Student: An aspartate on one of the target's helices meets both tyrosine and arginine side chains of the starting nanobody. The target is a rhodanese-related sulfurtransferase from Bacteroidota.

Target: MKEIDSSSNECIQVEVVKQALQQNEKIQIIDVRSKEEFVNNHIPEAINITLAEIENQIHQIKKDCKIITACGKGGGRSMDGAKLLKERGYNANWLCGGTNEWLNLK

Starting nanobody: QWQLVESGGGLVQAGGSLRLSCTASGFDVSDVETGWYRQTAGNEREWVAYIDDDGDTAYADSVKGRFTISRDNAKNTVYLQMNSLKPEDTAVYYCAAFDWDGPRGERYWGQGTPVTVSS

This is the structural model for those sequences.
Amino acid sequence: MKEIDSSSNECIQVEVVKQALQQNEKIQIIDVRSKEEFVNNHIPEAINITLAEIENQIHQIKKDCKIITACGKGGGRSMDGAKLLKERGYNANWLCGGTNEWLNLK
Amino acid sequence: QWQLVESGGGLVQAGGSLRLSCTASGFDVSDVETGWYRQTAGNEREWVAYIDDDGDTAYADSVKGRFTISRDNAKNTVYLQMNSLKPEDTAVYYCAAFDWDGPRGERYWGQGTPVTVSS
């Protein structure tokens, strides 16, 4: 018997975020992957704060923005990052398909 | 149907080592992100380590340098090698896998394997 945790964080689609940026909505994209992964490729608008560093770096995260957490393919680190930020009062969601879908990678 | 079964927990002295295993069925561990979490009484599960489908890993600061996540795709198993164990590592350890095809990002949990580190 398995336990499912499906209720905590709904992801937001890449197309929705791209349209919101084009409309000048206040969005902050946080790449929660390692620095090495970020340097290799990343969403151009993103800043890099690893999942482990979010608490220590929370002053860089703006409460008046919609916060979008991203990892490589979505889920995992980005979902836990968004959950942590929601618990701290931020308007946060994780990105469906992650950095790879944003950049049209496989 | 997706299932995860943890094993390898037990009682160990501080400074010791344990290797936890998480065997998956219903999916291939190489196709998804998997992770280890741990939970103490009265607290939420906290992440410990992740391994993604490309094999990239990440660790919580509290375990970095002491724990190593790895996987054996032929056995469909993810491992957590825990070295230099401390009493603070005492917890029930859970394996999780992420189904990111759905809009909710479902996370599937095993039943957990208890680890006690005595001083």
């Amino acid at each position: 018997m398995k336990e499912i945790d499906s209720s905590s964080n709904e992801c937001i689609q890449v197309e929705v975020v791209k349209q919101a940026l084009q409309q000048n909505e206040k969005i902050q994209i946080i790449d929660v992957r390692s620095k090495e992964e970020f340097v290799n490729n990343h969403i151009p608008e993103a800043i890099n704060i690893t999942l482990a560093e979010i608490e220590n770096q929370i002053h860089q995260i703006k409460k008046d923005c919609k916060i979008i957490t991203a990892c490589g393919k979505g889920g995992g680190r980005s979902m836990d990052g968004a959950k942590l930020l929601k618990e701290r009062g931020y308007n946060a969601n994780w990105l469906c398909g992650g950095t790879n879908e944003w950049l049209n990678l496989k | 149907q997706w299932q995860l079964v943890e094993s390898g927990g037990g009682l160990v002295q501080a400074g010791g080592s344990l290797r936890l295993s998480c065997t998956a069925s219903g999916f291939d561990v190489s196709d998804v992100e998997t992770g280890w979490y741990r939970q103490t009484a009265g607290n939420e599960r906290e992440w410990v380590a992740y391994i993604d489908d490309d094999g990239d890993t990440a660790y919580a600061d509290s375990v970095k340098g002491r724990f190593t996540i790895s996987r054996d795709n032929a056995k469909n198993t993810v491992y957590l090698q825990m070295n230099s164990l401390k009493p603070e590592d005492t917890a029930v350890y859970y394996c999780a896998a992420f189904d990111w095809d759905g809009p909710r990002g479902e996370r599937y949990w095993g039943q957990g394997t208890p680890v006690t580190v005595s001083s």

How are variants judged?

Tutor: Each is compared with the working design, the best so far. Structures and outcomes are computed, so the verdicts reflect predicted interfaces rather than measured affinities. Numbering is sequential along each chain, not an antibody scheme.

Student: In CDR2, binder Tyr50 lies against target Leu51, Gly76 and Arg77, hydrogen-bonding to Asp80 and the Gly76 backbone. What does Y50F do?

Tutor: It scores below the starting design, with no reliable pose. Phenylalanine keeps the ring but lacks the hydroxyl, so lost hydrogen bonding is the likely cost.

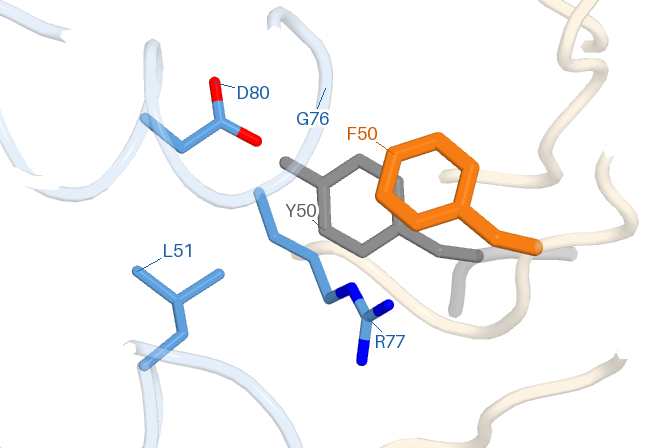
Y50F near target Leu51, Gly76, Arg77 and Asp80, with the old side chain gray, the new one orange and target residues blue. These views use one predicted model apiece and draw its polar contacts as dashes; only those that persist from model to model count as bonds in the text.

Student: CDR3's Gly105 only grazes target Met79 and Trp94. And G105N?

Tutor: It scores about level, so glycine stays. The asparagine rests on target Asn9 and hydrogen-bonds to its backbone, without evident benefit.

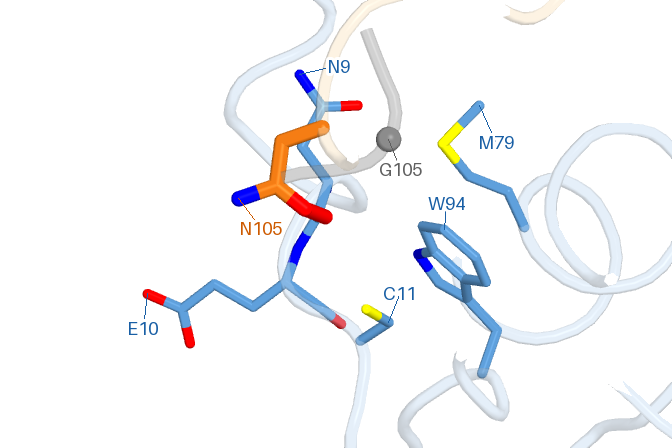
G105N near target Asn9, Met79 and Trp94.

Student: What about A58M, where CDR2's alanine just brushes target Arg77?

Tutor: That comes out ahead in the prediction and becomes the working design. Methionine reaches target Arg33, Thr50, Leu51 and Arg77, probably filling space that alanine leaves empty.

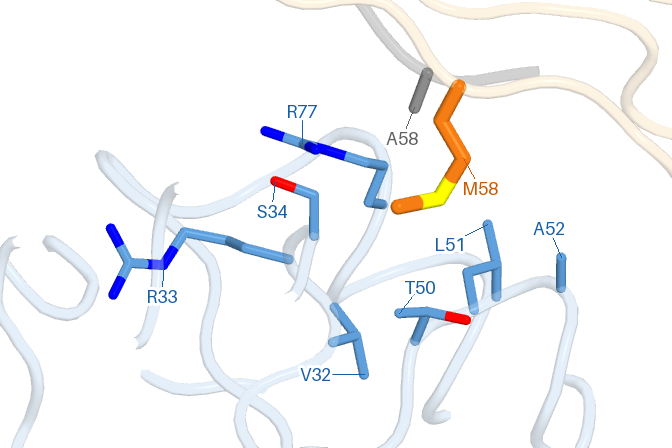
A58M among target Arg33, Thr50, Leu51 and Arg77.

Student: Suppose Y50F and M58Y come together, changing both the partner of target Asp80 and that new packing.

Tutor: The pair scores far below the working design and cannot be placed with confidence. This variant alone cannot divide the blame.

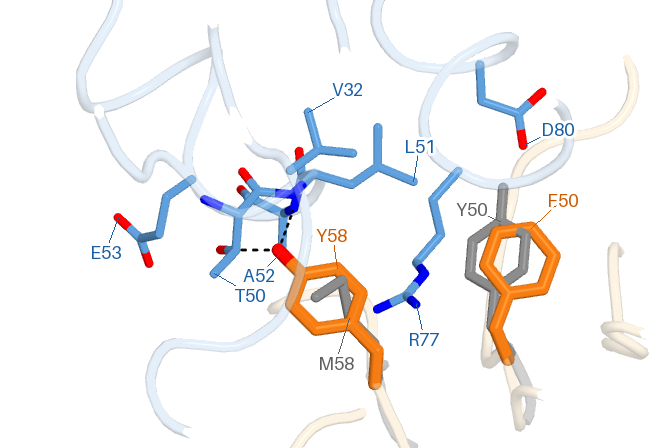
Y50F and M58Y near target Thr50, Leu51, Arg77 and Asp80.

Student: CDR3's Glu106 leans on target Ile4. How does E106D fare?

Tutor: It roughly ties and is not kept. Aspartate also reaches Ile4, suggesting that the extra length matters little.

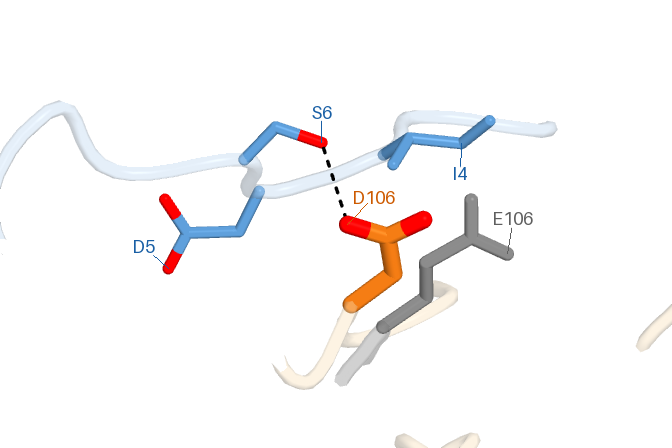
E106D beside target Ile4, Asp5 and Ser6.

Student: And Y50F alone, with binder Met58 in place and the tyrosine still bonded to target Asp80?

Tutor: It comes out far behind in the prediction, its pose uncertain. Again the hydroxyl seems important, as a hydrogen-bond donor to the carboxylate.

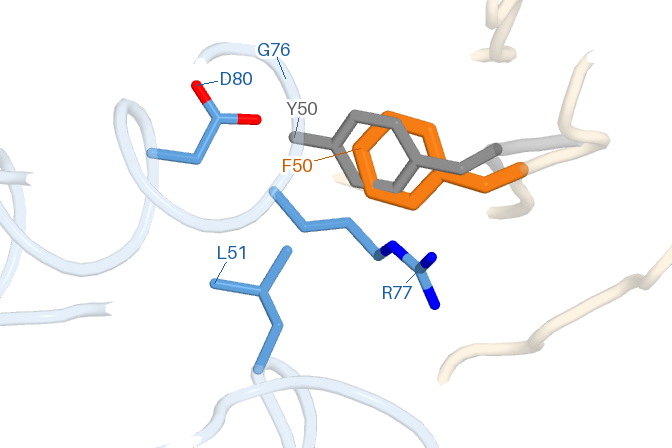
Y50F beside target Leu51, Gly76, Arg77 and Asp80.

Student: CDR3's Arg107 forms a salt bridge with that same aspartate. What happens with R107Y?

Tutor: The variant scores far below the working design. No dependable pose emerges, but a neutral tyrosine cannot supply the charge pairing, which plausibly explains it.

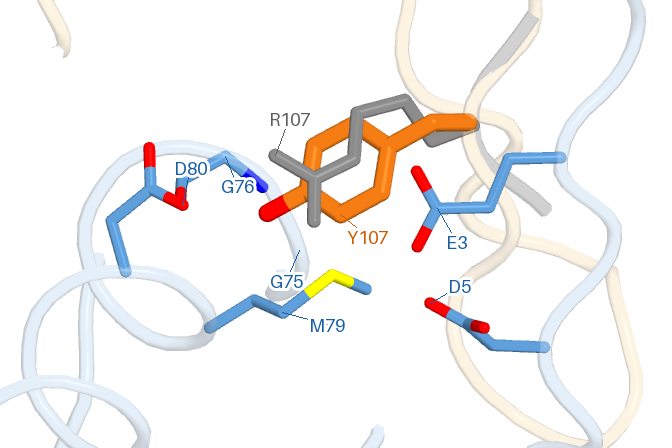
R107Y laid onto the earlier design's pose, near target Glu3, Met79 and Asp80.

Student: What of M58Y alone, where methionine nestles among target Arg33, Thr50, Leu51 and Arg77?

Tutor: It falls far behind in the prediction and has no convincing placement. A rigid ring may not fit where a flexible chain does.

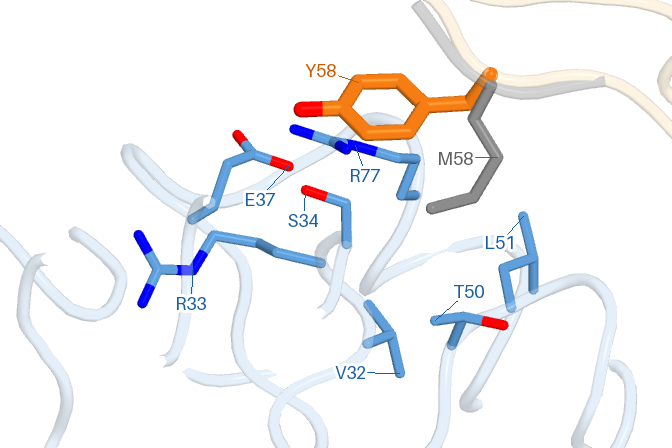
M58Y laid onto the earlier design's pose, near target Arg33, Thr50, Leu51 and Arg77.

Student: Binder Arg104 skims target Ser6 and Ser7, while binder Arg107 pairs with Asp80. How about R104T with R107N?

Tutor: Together they score far below the working design, leaving the pose unresolved. Losing the salt bridge is a plausible cause, though neither substitution is isolated.

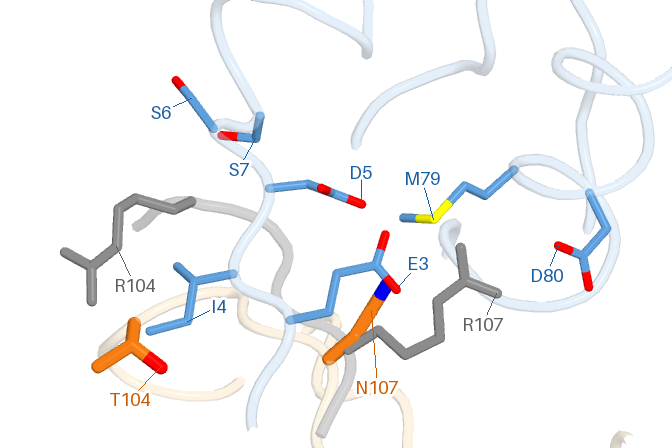
R104T and R107N laid onto the earlier design's pose, near target Ser6, Ser7 and Asp80.

Student: CDR3's Phe98 rests on target Gly75. What does F98L give?

Tutor: It comes out behind in the prediction, without a trustworthy pose. Glycine leaves the backbone exposed, and a flat ring probably covers it better than branched leucine.

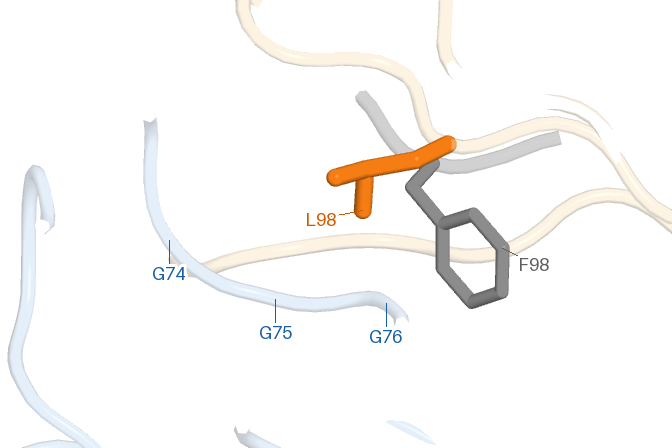
F98L beside target Gly74, Gly75 and Gly76.

Student: Pro103, also in CDR3, has no consistent target contact. And P103N?

Tutor: It scores far above the working design and is carried forward. Asn103 makes a backbone-to-backbone hydrogen bond with target Cys11. Hydrogen bonds involving backbone also appear from binder Gly102 to target Gln13, Gly105 to target Asn9, and Asp31 to target Lys73, although binder Trp100 stops packing against Lys73. Proline restricts the backbone and has no amide hydrogen, so replacing it may let CDR3 settle along the target.

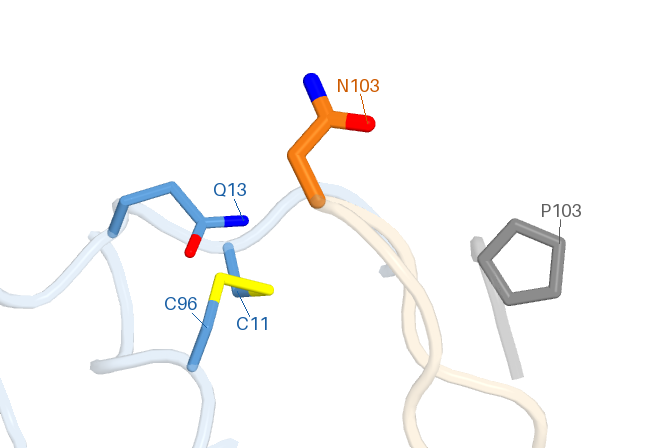
P103N near target Cys11, Gln13 and Cys96, with the old binder laid onto the new pose.

Student: Binder Met58 now touches target Arg33, Ser34, Thr50 and Arg77. How does M58F compare?

Tutor: Far behind in the prediction. The ring trades those contacts for target Glu37, and binder Glu33 loses its packing and backbone bond with target Arg77. New contacts elsewhere apparently do not compensate. As with tyrosine, an aromatic shape seems to fit poorly.

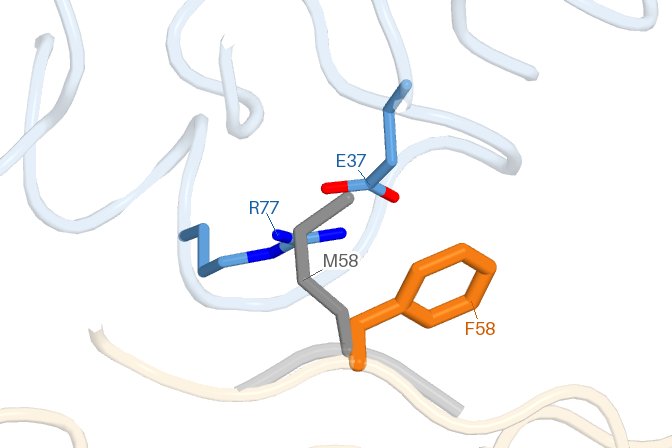
M58F near target Glu37 and Arg77, with the old binder laid onto the new pose.

Student: That CDR1 Glu33 lies against target Arg77, pairing with its charge and hydrogen-bonding to its backbone. What about E33V?

Tutor: It scores far below the working design, and its placement is unclear. Valine is short and nonpolar, so it presumably forfeits both polar interactions.

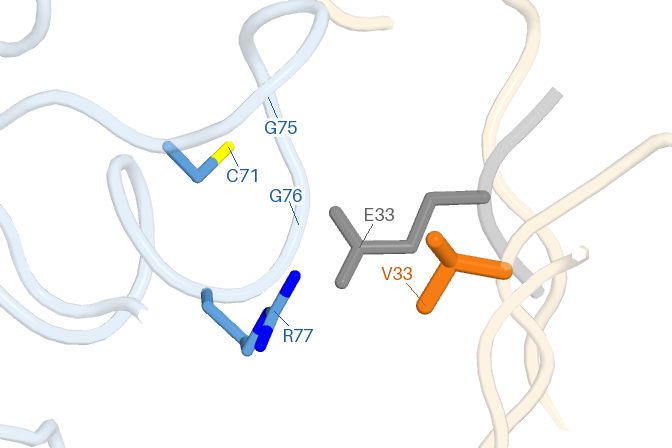
E33V near target Gly75, Gly76 and Arg77.

Student: Binder Arg107 now has a backbone bond to target Glu3 alongside its bridge to Asp80. What does R107Y do in this setting?

Tutor: It comes out far behind in the prediction. Tyrosine sits against target Gly76, Met79 and Asp80, hydrogen-bonding to Asp80 and the Gly76 backbone. However, the salt bridge and Glu3 bond disappear, as does binder Tyr37's packing against Asp80. Neutral contacts seem a poor exchange for the charge pair.

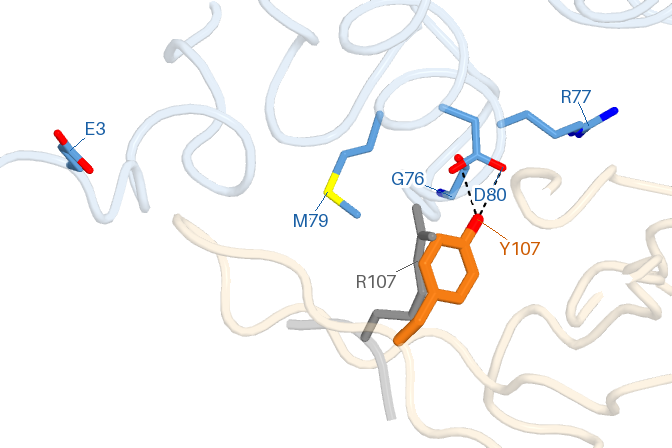
R107Y among target Glu3, Gly76, Met79 and Asp80.

Student: And Y50T, replacing the ring that spans target Leu51, Gly76 and Arg77 and bonds to Asp80?

Tutor: That scores far below the working design. Threonine makes no lasting target contact. Taken with phenylalanine, this suggests that the position needs both a hydroxyl and the ring's reach.

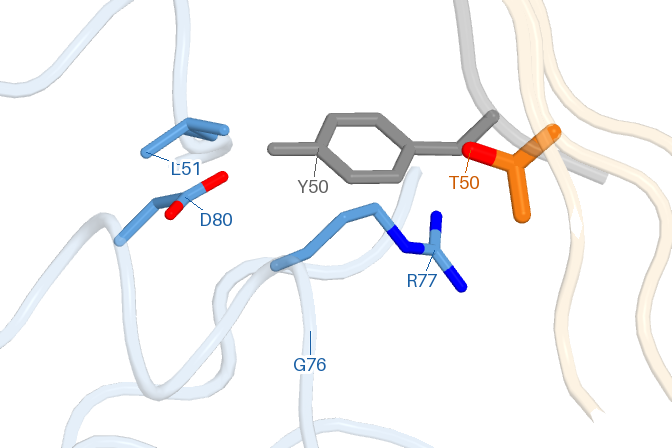
Y50T near target Leu51, Gly76, Arg77 and Asp80.

Student: Binder Arg104 lightly touches the target around Ile4, Asn9 and Trp94. What comes of R104H?

Tutor: The prediction is essentially unchanged, and arginine stays. Histidine settles against target Asn9, so a full positive charge seems dispensable here.

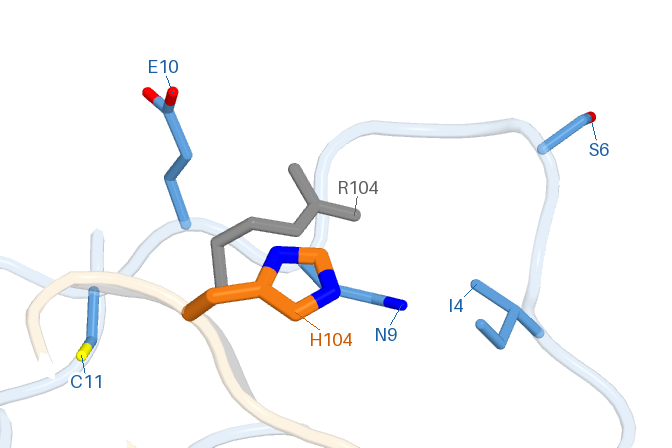
R104H near target Ile4, Ser6, Asn9 and Glu10.

Student: Binder Gly102 has that backbone hydrogen bond to target Gln13. How does G102T do?

Tutor: It lands far behind in the prediction. Threonine holds no stable contact, and binder Trp100 loses its packing against target Trp94 and Cys96. Glycine may permit a loop shape that a branched residue resists.

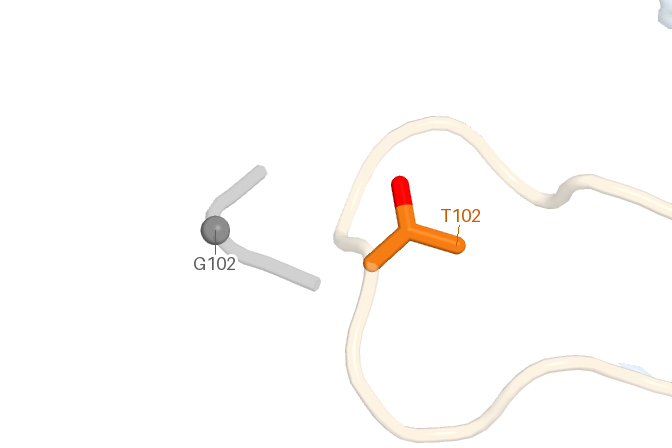
G102T, with the old binder laid onto the new pose.

Student: CDR2's Asp56 presses against the like-charged target Glu37, and binder Glu106 forms a salt bridge with target Lys2. What about D56N with E106H?

Tutor: The pair scores above the working design, and both are kept. Asn56 hydrogen-bonds to Glu37, while His106 lies against Lys2 without the bridge. Relief of charge repulsion is a reasonable guess, but neither substitution can be credited separately.

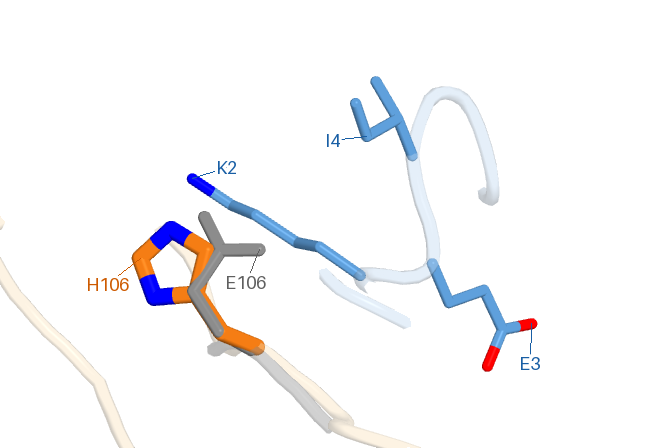
E106H beside target Lys2, Glu3 and Ile4.

Student: Binder Phe98 covers target Gly75 and Gly76, and binder Arg107 now bridges target Glu3 and Asp80. What do F98R and R107Y do together?

Tutor: They come out far behind in the prediction, with no credible pose. R107Y alone is costly in earlier designs, so the share due to F98R is unknown.

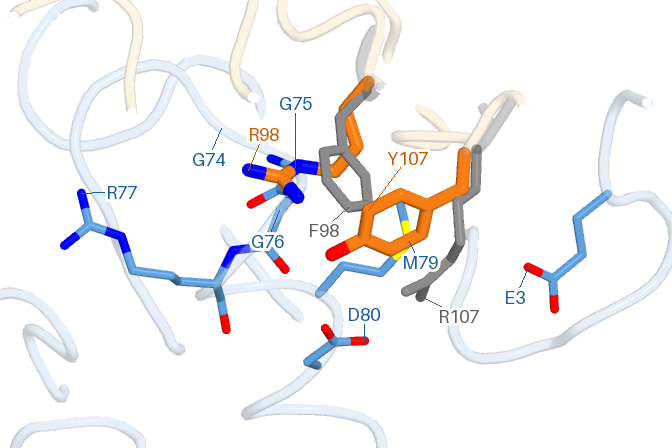
F98R and R107Y laid onto the earlier design's pose, near target Glu3, Gly75, Gly76 and Asp80.

Student: Where does that leave the working design?

Tutor: It is the best overall, carrying A58M, P103N, D56N and E106H. It scores far above the start, with a confidently predicted interface.

Final nanobody: QWQLVESGGGLVQAGGSLRLSCTASGFDVSDVETGWYRQTAGNEREWVAYIDDDGNTMYADSVKGRFTISRDNAKNTVYLQMNSLKPEDTAVYYCAAFDWDGNRGHRYWGQGTPVTVSS

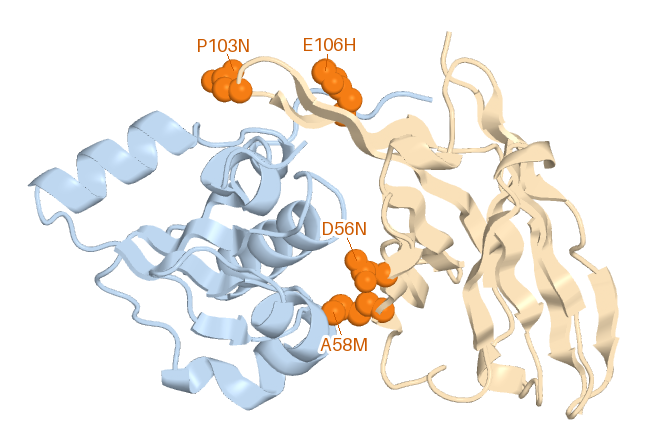
The final complex, with the target pale blue, the binder pale orange and side chains that differ from the start as orange spheres.

Student: So what does this target want from a binder?

Tutor: The predictions favor meeting target Asp80 with a tyrosine at binder position 50 and an arginine at 107. Around target Arg77, they favor a glutamate at binder position 33 and a flexible methionine at 58. In CDR3, they prefer Phe98 over the target's glycines, along with Gly102 and Asn103 for backbone hydrogen bonding. Neutral Asn56 beside target Glu37 is supported only together with His106, while the single substitutions tried at binder positions 104 to 106 change little.

On the same computed evidence, avoid aromatic rings at binder position 58, proline at 103, threonine at 102 and leucine at 98. Avoid also removing the charge at 33 or 107, or either the hydroxyl or the ring at 50.